The starting design is a 74-residue minibinder that sits against the addiction module toxin RelE from Thermodesulfobacteriota. Its first strand pairs with a strand of the target, and its third helix covers the adjoining surface.

Target sequence: MLRIFKTKWFSRFAQREGLANDKLLEALREIEHGLIDADYRGGLLKKRIAREGSGKSGGFRTIIAYRSETRCVFMFAFVKQDKANLNKSEVVEYRTAADIYL

Starting design: MSELEKLAEEVKGEVSFLVEIFDKEKGEFQTYVFKGDAETVLRKIKKYFKNPEDLEVVLKIFEFHLKKLLKKNQ

The two are predicted to dock like this:
């Protein structure tokens, strides 16, 4: 049975930025059907979540450790205005975390 | 757990650890916060979480948290 976690960093981001829990659960249902925005391997995924009022260029990018029917850990998030994508060092760091969590 | 226990001994100062876990029966996330030195926080986590699967994941999240704290304090 899938267990779902948020790290401290993600929880604080979501609260600050108004990223509601129902949007996270909706995104997770999409992930369960294979709808993801990037696969960084090792269970590390990027998933877009619509952000109210953000237009074409907006929305949240969430970084998630995911193993089907086992675990989901929401680890990090950003908006395009602040960051275009994870750099290679960040991918390595979060993939290491995913290996530990999954 | 000896690696996590070693990390907890090495991390100095106050640690504030937070994790949220989805409660399927209530249909909502529950927030868990632990404060103290790293060894105290580890002890609180082990005492608090009775579900073994949740405990396993929370301990792994805490371990990664401590590793990052040590990396910053090098």
């Amino acid at each position: 049975m899938l267990r779902i976690f948020k790290t401290k960093w993600f929880s604080r981001f979501a609260q600050r930025e108004g990223l509601a829990n129902d949007k996270l659960l909706e995104a997770l249902r999409e992930i369960e059907h294979g709808l993801i925005d990037a696969d960084y391997r090792g269970g590390l995924l990027k998933k877009r979540i619509a952000r109210e009022g953000s237009g074409k260029s907006g929305g949240f990018r969430t970084i998630i450790a995911y193993r089907s029917e086992t675990r989901c850990v929401f680890m990090f998030a950003f908006v395009k205005q602040d960051k275009a994508n994870l750099n290679k060092s960040e991918v390595v760091e979060y993939r290491t975390a995913a290996d530990i969590y999954l | 757990m000896s690696e996590l226990e070693k990390l907890a001994e090495e991390v100095k100062g106050e640690v504030s650890f937070l994790v949220e876990i989805f409660d399927k029966e209530k249909g909502e996330f529950q927030t868990y916060v632990f404060k103290g030195d790293a060894e105290t926080v580890l002890r609180k986590i082990k005492k608090y979480f009775k579900n073994p699967e949740d405990l396993e994941v929370v301990l792994k999240i805490f371990e990664f948290h401590l590793k990052k704290l040590l990396k910053k304090n090098q």

All structures and binding effects described here are computed predictions, and none has been measured.

Along the binder's first strand, Leu18, Glu20 and Phe22 make backbone hydrogen bonds with target Lys8, Lys6 and Ile4. From its third helix, Val57, Ile61 and Phe64 cover a largely hydrophobic patch around target Phe5 and Tyr101, with salt bridges at the rim. Each trial makes one or two swaps in the working design, meaning the best design so far.

Trial 1 combines Glu20Asp and Lys60Arg. Binder Glu20 forms a salt bridge with target Lys6 and a hydrogen bond to Ser11, while binder Lys60 rests on target Ile100 and Tyr101, near the positive Arg71. The pair is predicted to bind worse. Asp20 keeps the polar bonds but loses its packing against Ser11, and Arg60 adds a hydrogen bond to the Ile100 backbone while staying close to Arg71. The shorter acid may fit less snugly, though either swap could be responsible.

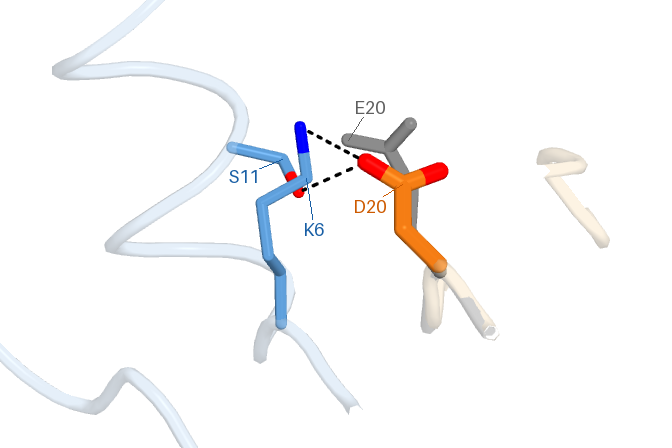
Glu20Asp beside target Lys6 and Ser11, with the old side chain in gray, the new one in orange and target residues in blue. These views use one predicted model apiece and draw its polar contacts as dashes; some don't hold up in repeat predictions, and the text doesn't count them.

Trial 2 pairs Glu20Asp with Lys68Leu, replacing a lysine that forms a salt bridge with target Glu93. This version is also predicted to bind worse. Asp20 again sits less closely against target Ser11. Leu68 gives up the salt bridge and touches target Trp9, and binder Phe64 reaches target Trp9 and Phe76. The shared Asp20 is a plausible cause of both setbacks, but it is never tested alone.

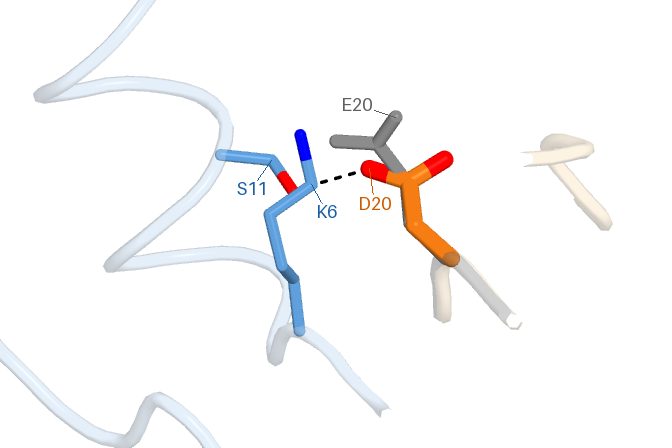
Glu20Asp with target Lys6 and Ser11.

Trial 3 makes the single swap Ile21Val, trimming a strand residue that leans on target Phe5. Predicted binding is about the same, and the swap is not kept. Val21 still touches Phe5, and binder Asp54 and Val58 now meet the ring too, so neighbors may make up for the missing carbon.

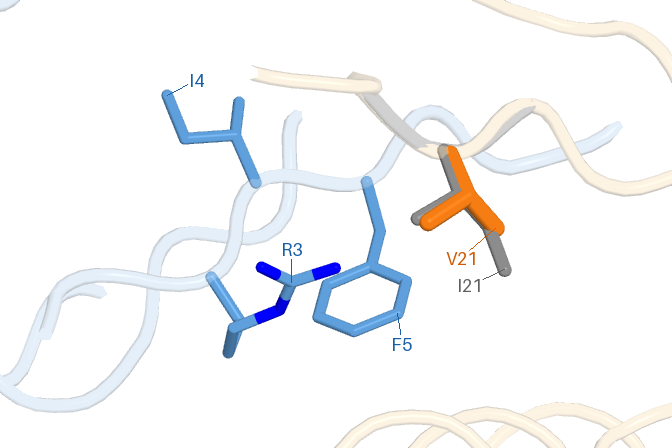
Ile21Val opposite target Arg3, Ile4 and Phe5.

Trial 4 puts Ile21Tyr at that same contact and adds Asp54Glu, lengthening the acid that pairs with target Arg3. The result is predicted to bind far worse. Tyr21 still contacts target Phe5, Glu54 keeps the salt bridge, and binder Glu53 also pairs with Arg3, so the contacts do not explain the drop. One possibility is that a ring is too bulky for the space beside Phe5.

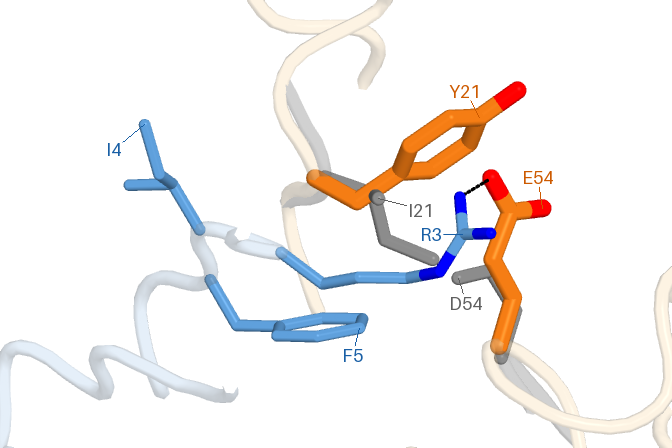
Ile21Tyr and Asp54Glu with target Arg3, Ile4 and Phe5.

In trial 5, Ile21Phe changes the contact with target Phe5, and Lys67Gln replaces a helix residue with no steady partner on the target. Predicted binding is far worse. The binder cannot be placed with confidence, so there are no new contacts to read. Together with trial 4, this suggests that position 21 has little room for an aromatic ring, although both trials carry a second swap.

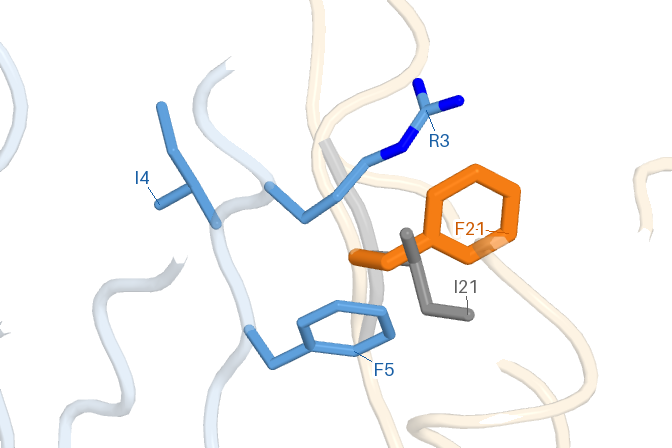
Ile21Phe with target Arg3, Ile4 and Phe5.

Trial 6 reverses a charge with Glu53Lys, at a helix position that makes no lasting contact with the target. The design is predicted to bind worse. Lys53 finds no partner either, and a new contact between binder Phe64 and target Trp9 does not account for the loss. Longer-range electrostatics may, since nearby target Arg3 should favor an acid over a base.

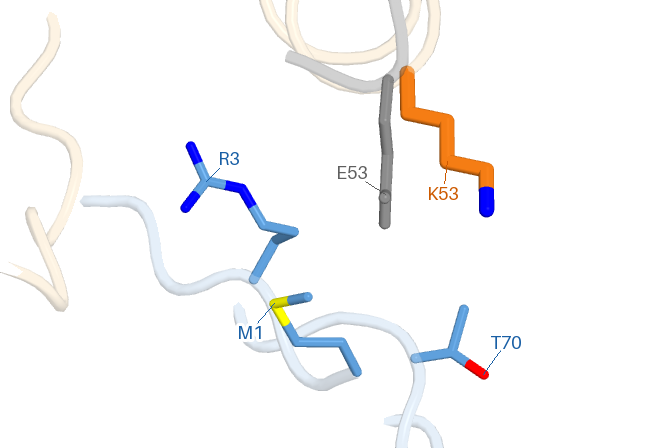
Glu53Lys near target Met1, Arg3 and Thr70.

Trial 7 brings together Val19Leu and Asp54Asn. Binder Val19 only grazes target Phe5 and Lys6, whereas binder Asp54 holds the salt bridge to target Arg3. These swaps leave the design predicted to bind worse. Leu19 remains at the margin, and Asn54 touches Arg3 through a neutral hydrogen bond. Losing the charge may be the cost, even though binder Glu53 takes up a salt bridge to Arg3, but the larger leucine could also contribute.

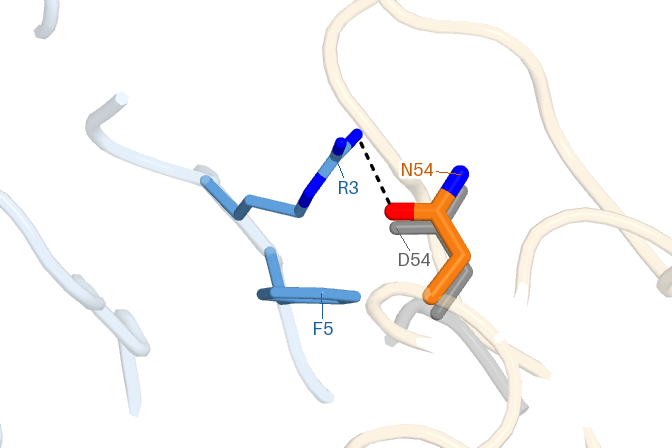
Asp54Asn with target Arg3 and Phe5.

Trial 8 tests Lys60Ile alone. The lysine lies across target Ile100 and Tyr101, with its positive charge close to that of target Arg71. With isoleucine there, the design is predicted to bind far worse. Ile60 keeps both hydrophobic contacts and removes the apparent repulsion, but binder Phe64 loses touch with Tyr101. A short, branched side chain may disturb how the helix settles, where the long, flexible lysine can adapt.

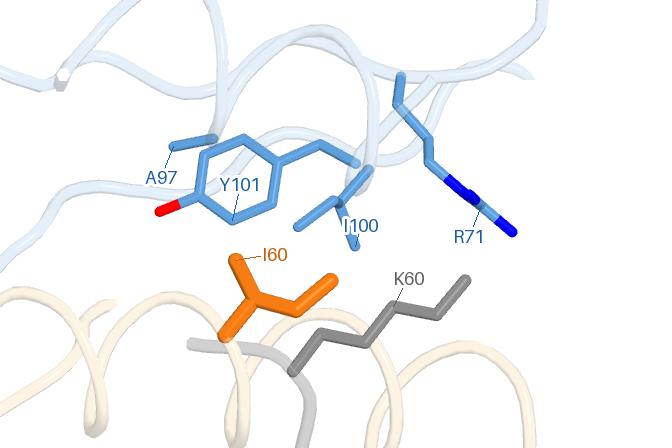
Lys60Ile among target Arg71, Ala97, Ile100 and Tyr101.

Trial 9 combines Val19Thr, at the fringe of the strand contact, with Ile61Val, whose original side chain spans target Phe5 and Tyr101. The prediction is for far worse binding. Thr19 gains a hydrogen bond to the backbone of target Lys6, while Val61 reaches only Tyr101. A gap beside Phe5, in the middle of the hydrophobic patch, is the likelier cause, though the two swaps are not separated.

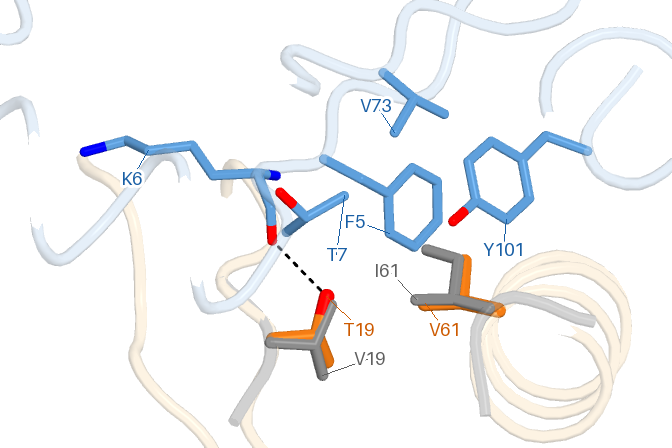
Ile61Val and Val19Thr with target Phe5, Lys6, Thr7, Val73 and Tyr101.

Trial 10 makes Val57Arg and Ile61Met. Both original residues touch target Phe5, with the valine also meeting target Arg71 and the isoleucine target Tyr101. This combination is predicted to bind worse. Arg57 keeps the valine's contacts but puts a positive charge beside Arg71, and Met61 trades Phe5 for target Thr7. Binder Glu56 loses its salt bridge to Arg71, and binder Lys60 comes away from target Ile100. Both repulsion and poorer cover of Phe5 could contribute.

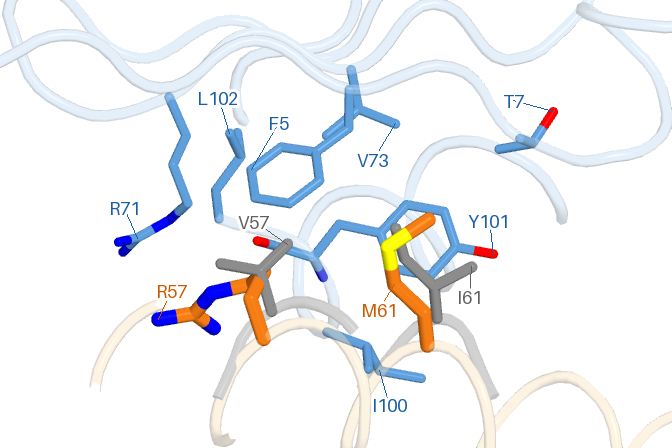
Val57Arg and Ile61Met with target Phe5, Thr7, Arg71, Ile100 and Tyr101.

In trial 11, Lys68Gln neutralizes the binder's side of the salt bridge with target Glu93. The design is predicted to bind about as well as before, and the working design stays as it is. Gln68 makes a hydrogen bond to Glu93, which seems to be enough at this edge of the interface.

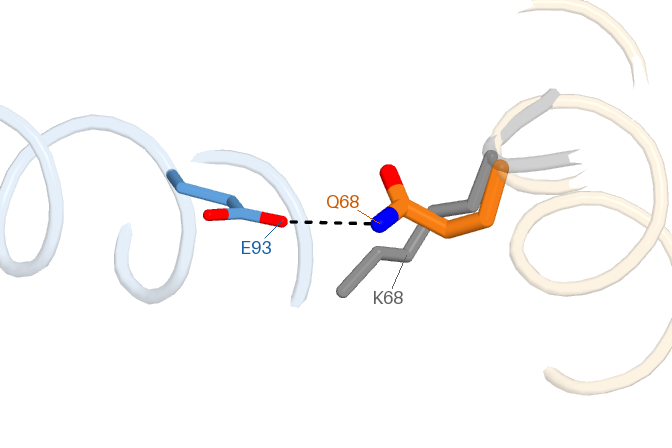
Lys68Gln opposite target Glu93.

Trial 12 introduces Phe22Glu on the pairing strand, where the ring lies against target Ile4 and Leu25. Binding is predicted to be worse. Glu22 keeps its backbone pairing and side-chain contact with Ile4 and adds a backbone hydrogen bond to target Arg3, but it no longer reaches Leu25. A charged group is probably a poor substitute for a ring on these two nonpolar residues.

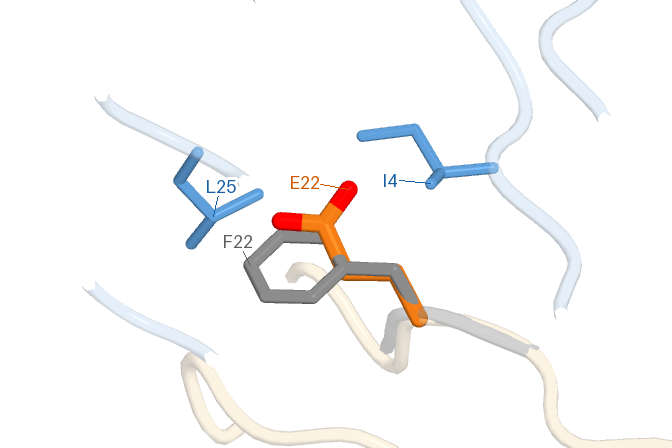
Phe22Glu with target Ile4 and Leu25.

Trial 13 reverses two charges with Glu53Arg and Lys60Glu. The original glutamate has no steady target contact, and the lysine covers target Ile100 and Tyr101 next to Arg71. The variant is predicted to bind far worse. Arg53 stays unpartnered, and Glu60 keeps the packing without forming a salt bridge to Arg71. As in trial 8, binder Phe64 loses Tyr101. The penalties seen separately at positions 53 and 60 may both be at work.

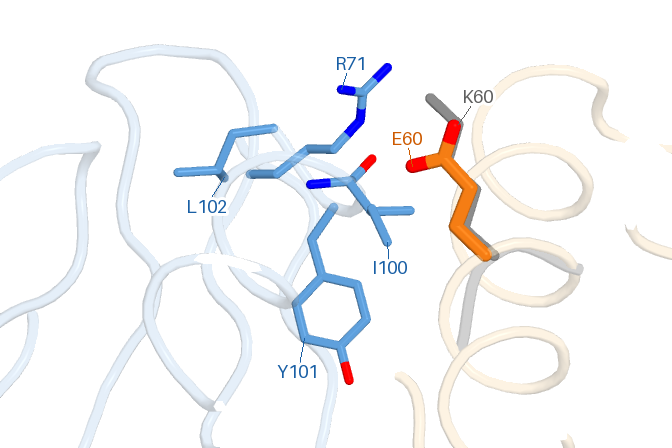
Lys60Glu with target Arg71, Ile100, Tyr101 and Leu102.

Trial 14 alters the pairing strand with Leu18Arg and Glu20Tyr. The leucine pairs with and rests against target Lys8, and the glutamate engages target Lys6 and Ser11. Far worse binding is predicted, and no reliable arrangement of the complex emerges. Adding a positive charge and removing a negative one opposite two lysines plausibly undermines the strand pairing.

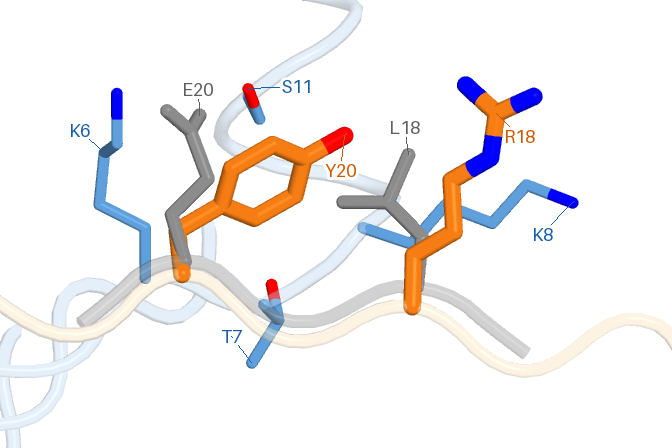
Glu20Tyr and Leu18Arg with target Lys6, Thr7, Lys8 and Ser11.

Trial 15 combines Ile21Val, at the contact with target Phe5, and Phe64Tyr, whose original ring sits on target Ala97 and Tyr101. This design is predicted to bind better, and both swaps enter the working design. Tyr64 keeps those contacts, adds target Ile100 and donates a hydrogen bond to the backbone of target Glu93. Val21 stays on Phe5, joined by binder Val58, and binder Ile61 reaches target Val73. Since Ile21Val alone makes little difference, the tyrosine probably supplies the gain, perhaps by adding a polar anchor while keeping the ring.

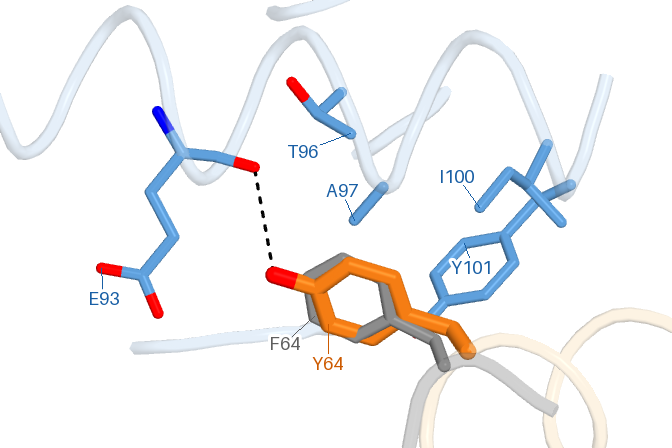
Phe64Tyr with target Glu93, Thr96, Ala97, Ile100 and Tyr101.

Trial 16 applies Val57Gly to the new working design, removing a side chain that touches target Phe5 and Arg71. The result is predicted to bind better, and the swap is kept. Gly57 hardly meets either residue, but binder Glu56 and Lys60 now rest against Arg71, and binder Lys24 gains a hydrogen bond to the backbone of target Leu2. Glycine usually destabilizes a helix, yet here the freed space may let its neighbors settle closer to the target.

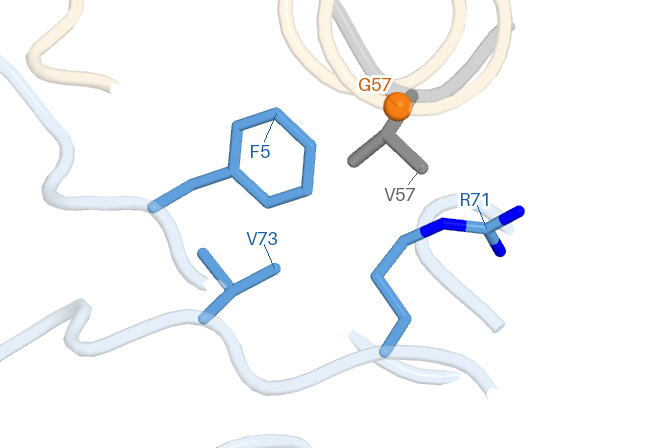
Val57Gly with target Phe5, Arg71 and Val73.

The best design overall carries Ile21Val, Val57Gly and Phe64Tyr. It is predicted to bind better than the starting design, with a confidently modelled interface. In that model, binder Tyr64 lies against target Thr96, Ala97, Ile100 and Tyr101 without the hydrogen bond to Glu93, so its packing may matter more than that bond.

Final design: MSELEKLAEEVKGEVSFLVEVFDKEKGEFQTYVFKGDAETVLRKIKKYFKNPEDLEGVLKIFEYHLKKLLKKNQ

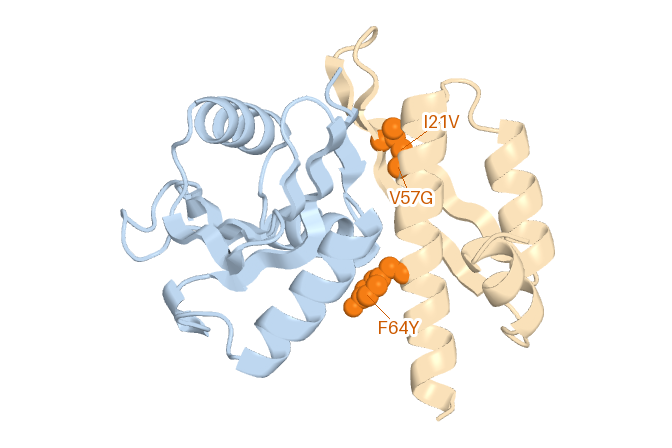
The whole final complex, with the target in pale blue, the binder in pale orange and the side chains that differ from the start as orange spheres.

The predictions favor a binder that pairs a strand with the target's Ile4 to Lys8 stretch and covers target Phe5 and Tyr101 with a helix. On the binder's strand, they favor glutamate at 20 for target Lys6 and Ser11, a compact valine or isoleucine at 21, and a hydrophobic ring at 22. On its helix, they favor isoleucine at 61 to span the two target rings, tyrosine at 64, glycine at 57, and lysine at 60 despite the nearby target Arg71. Acids at binder positions 53 and 54 appear to suit target Arg3, while position 68 accepts lysine or glutamine.

The predictions argue against a positive charge at binder position 53, an acid at 22 and replacing the lysine at 60. With less certainty, because the swaps come in pairs, they also argue against aromatic rings at 21, shorter side chains at 20 or 61, and arginine at 18 or 57, where it would face the target's own positive residues.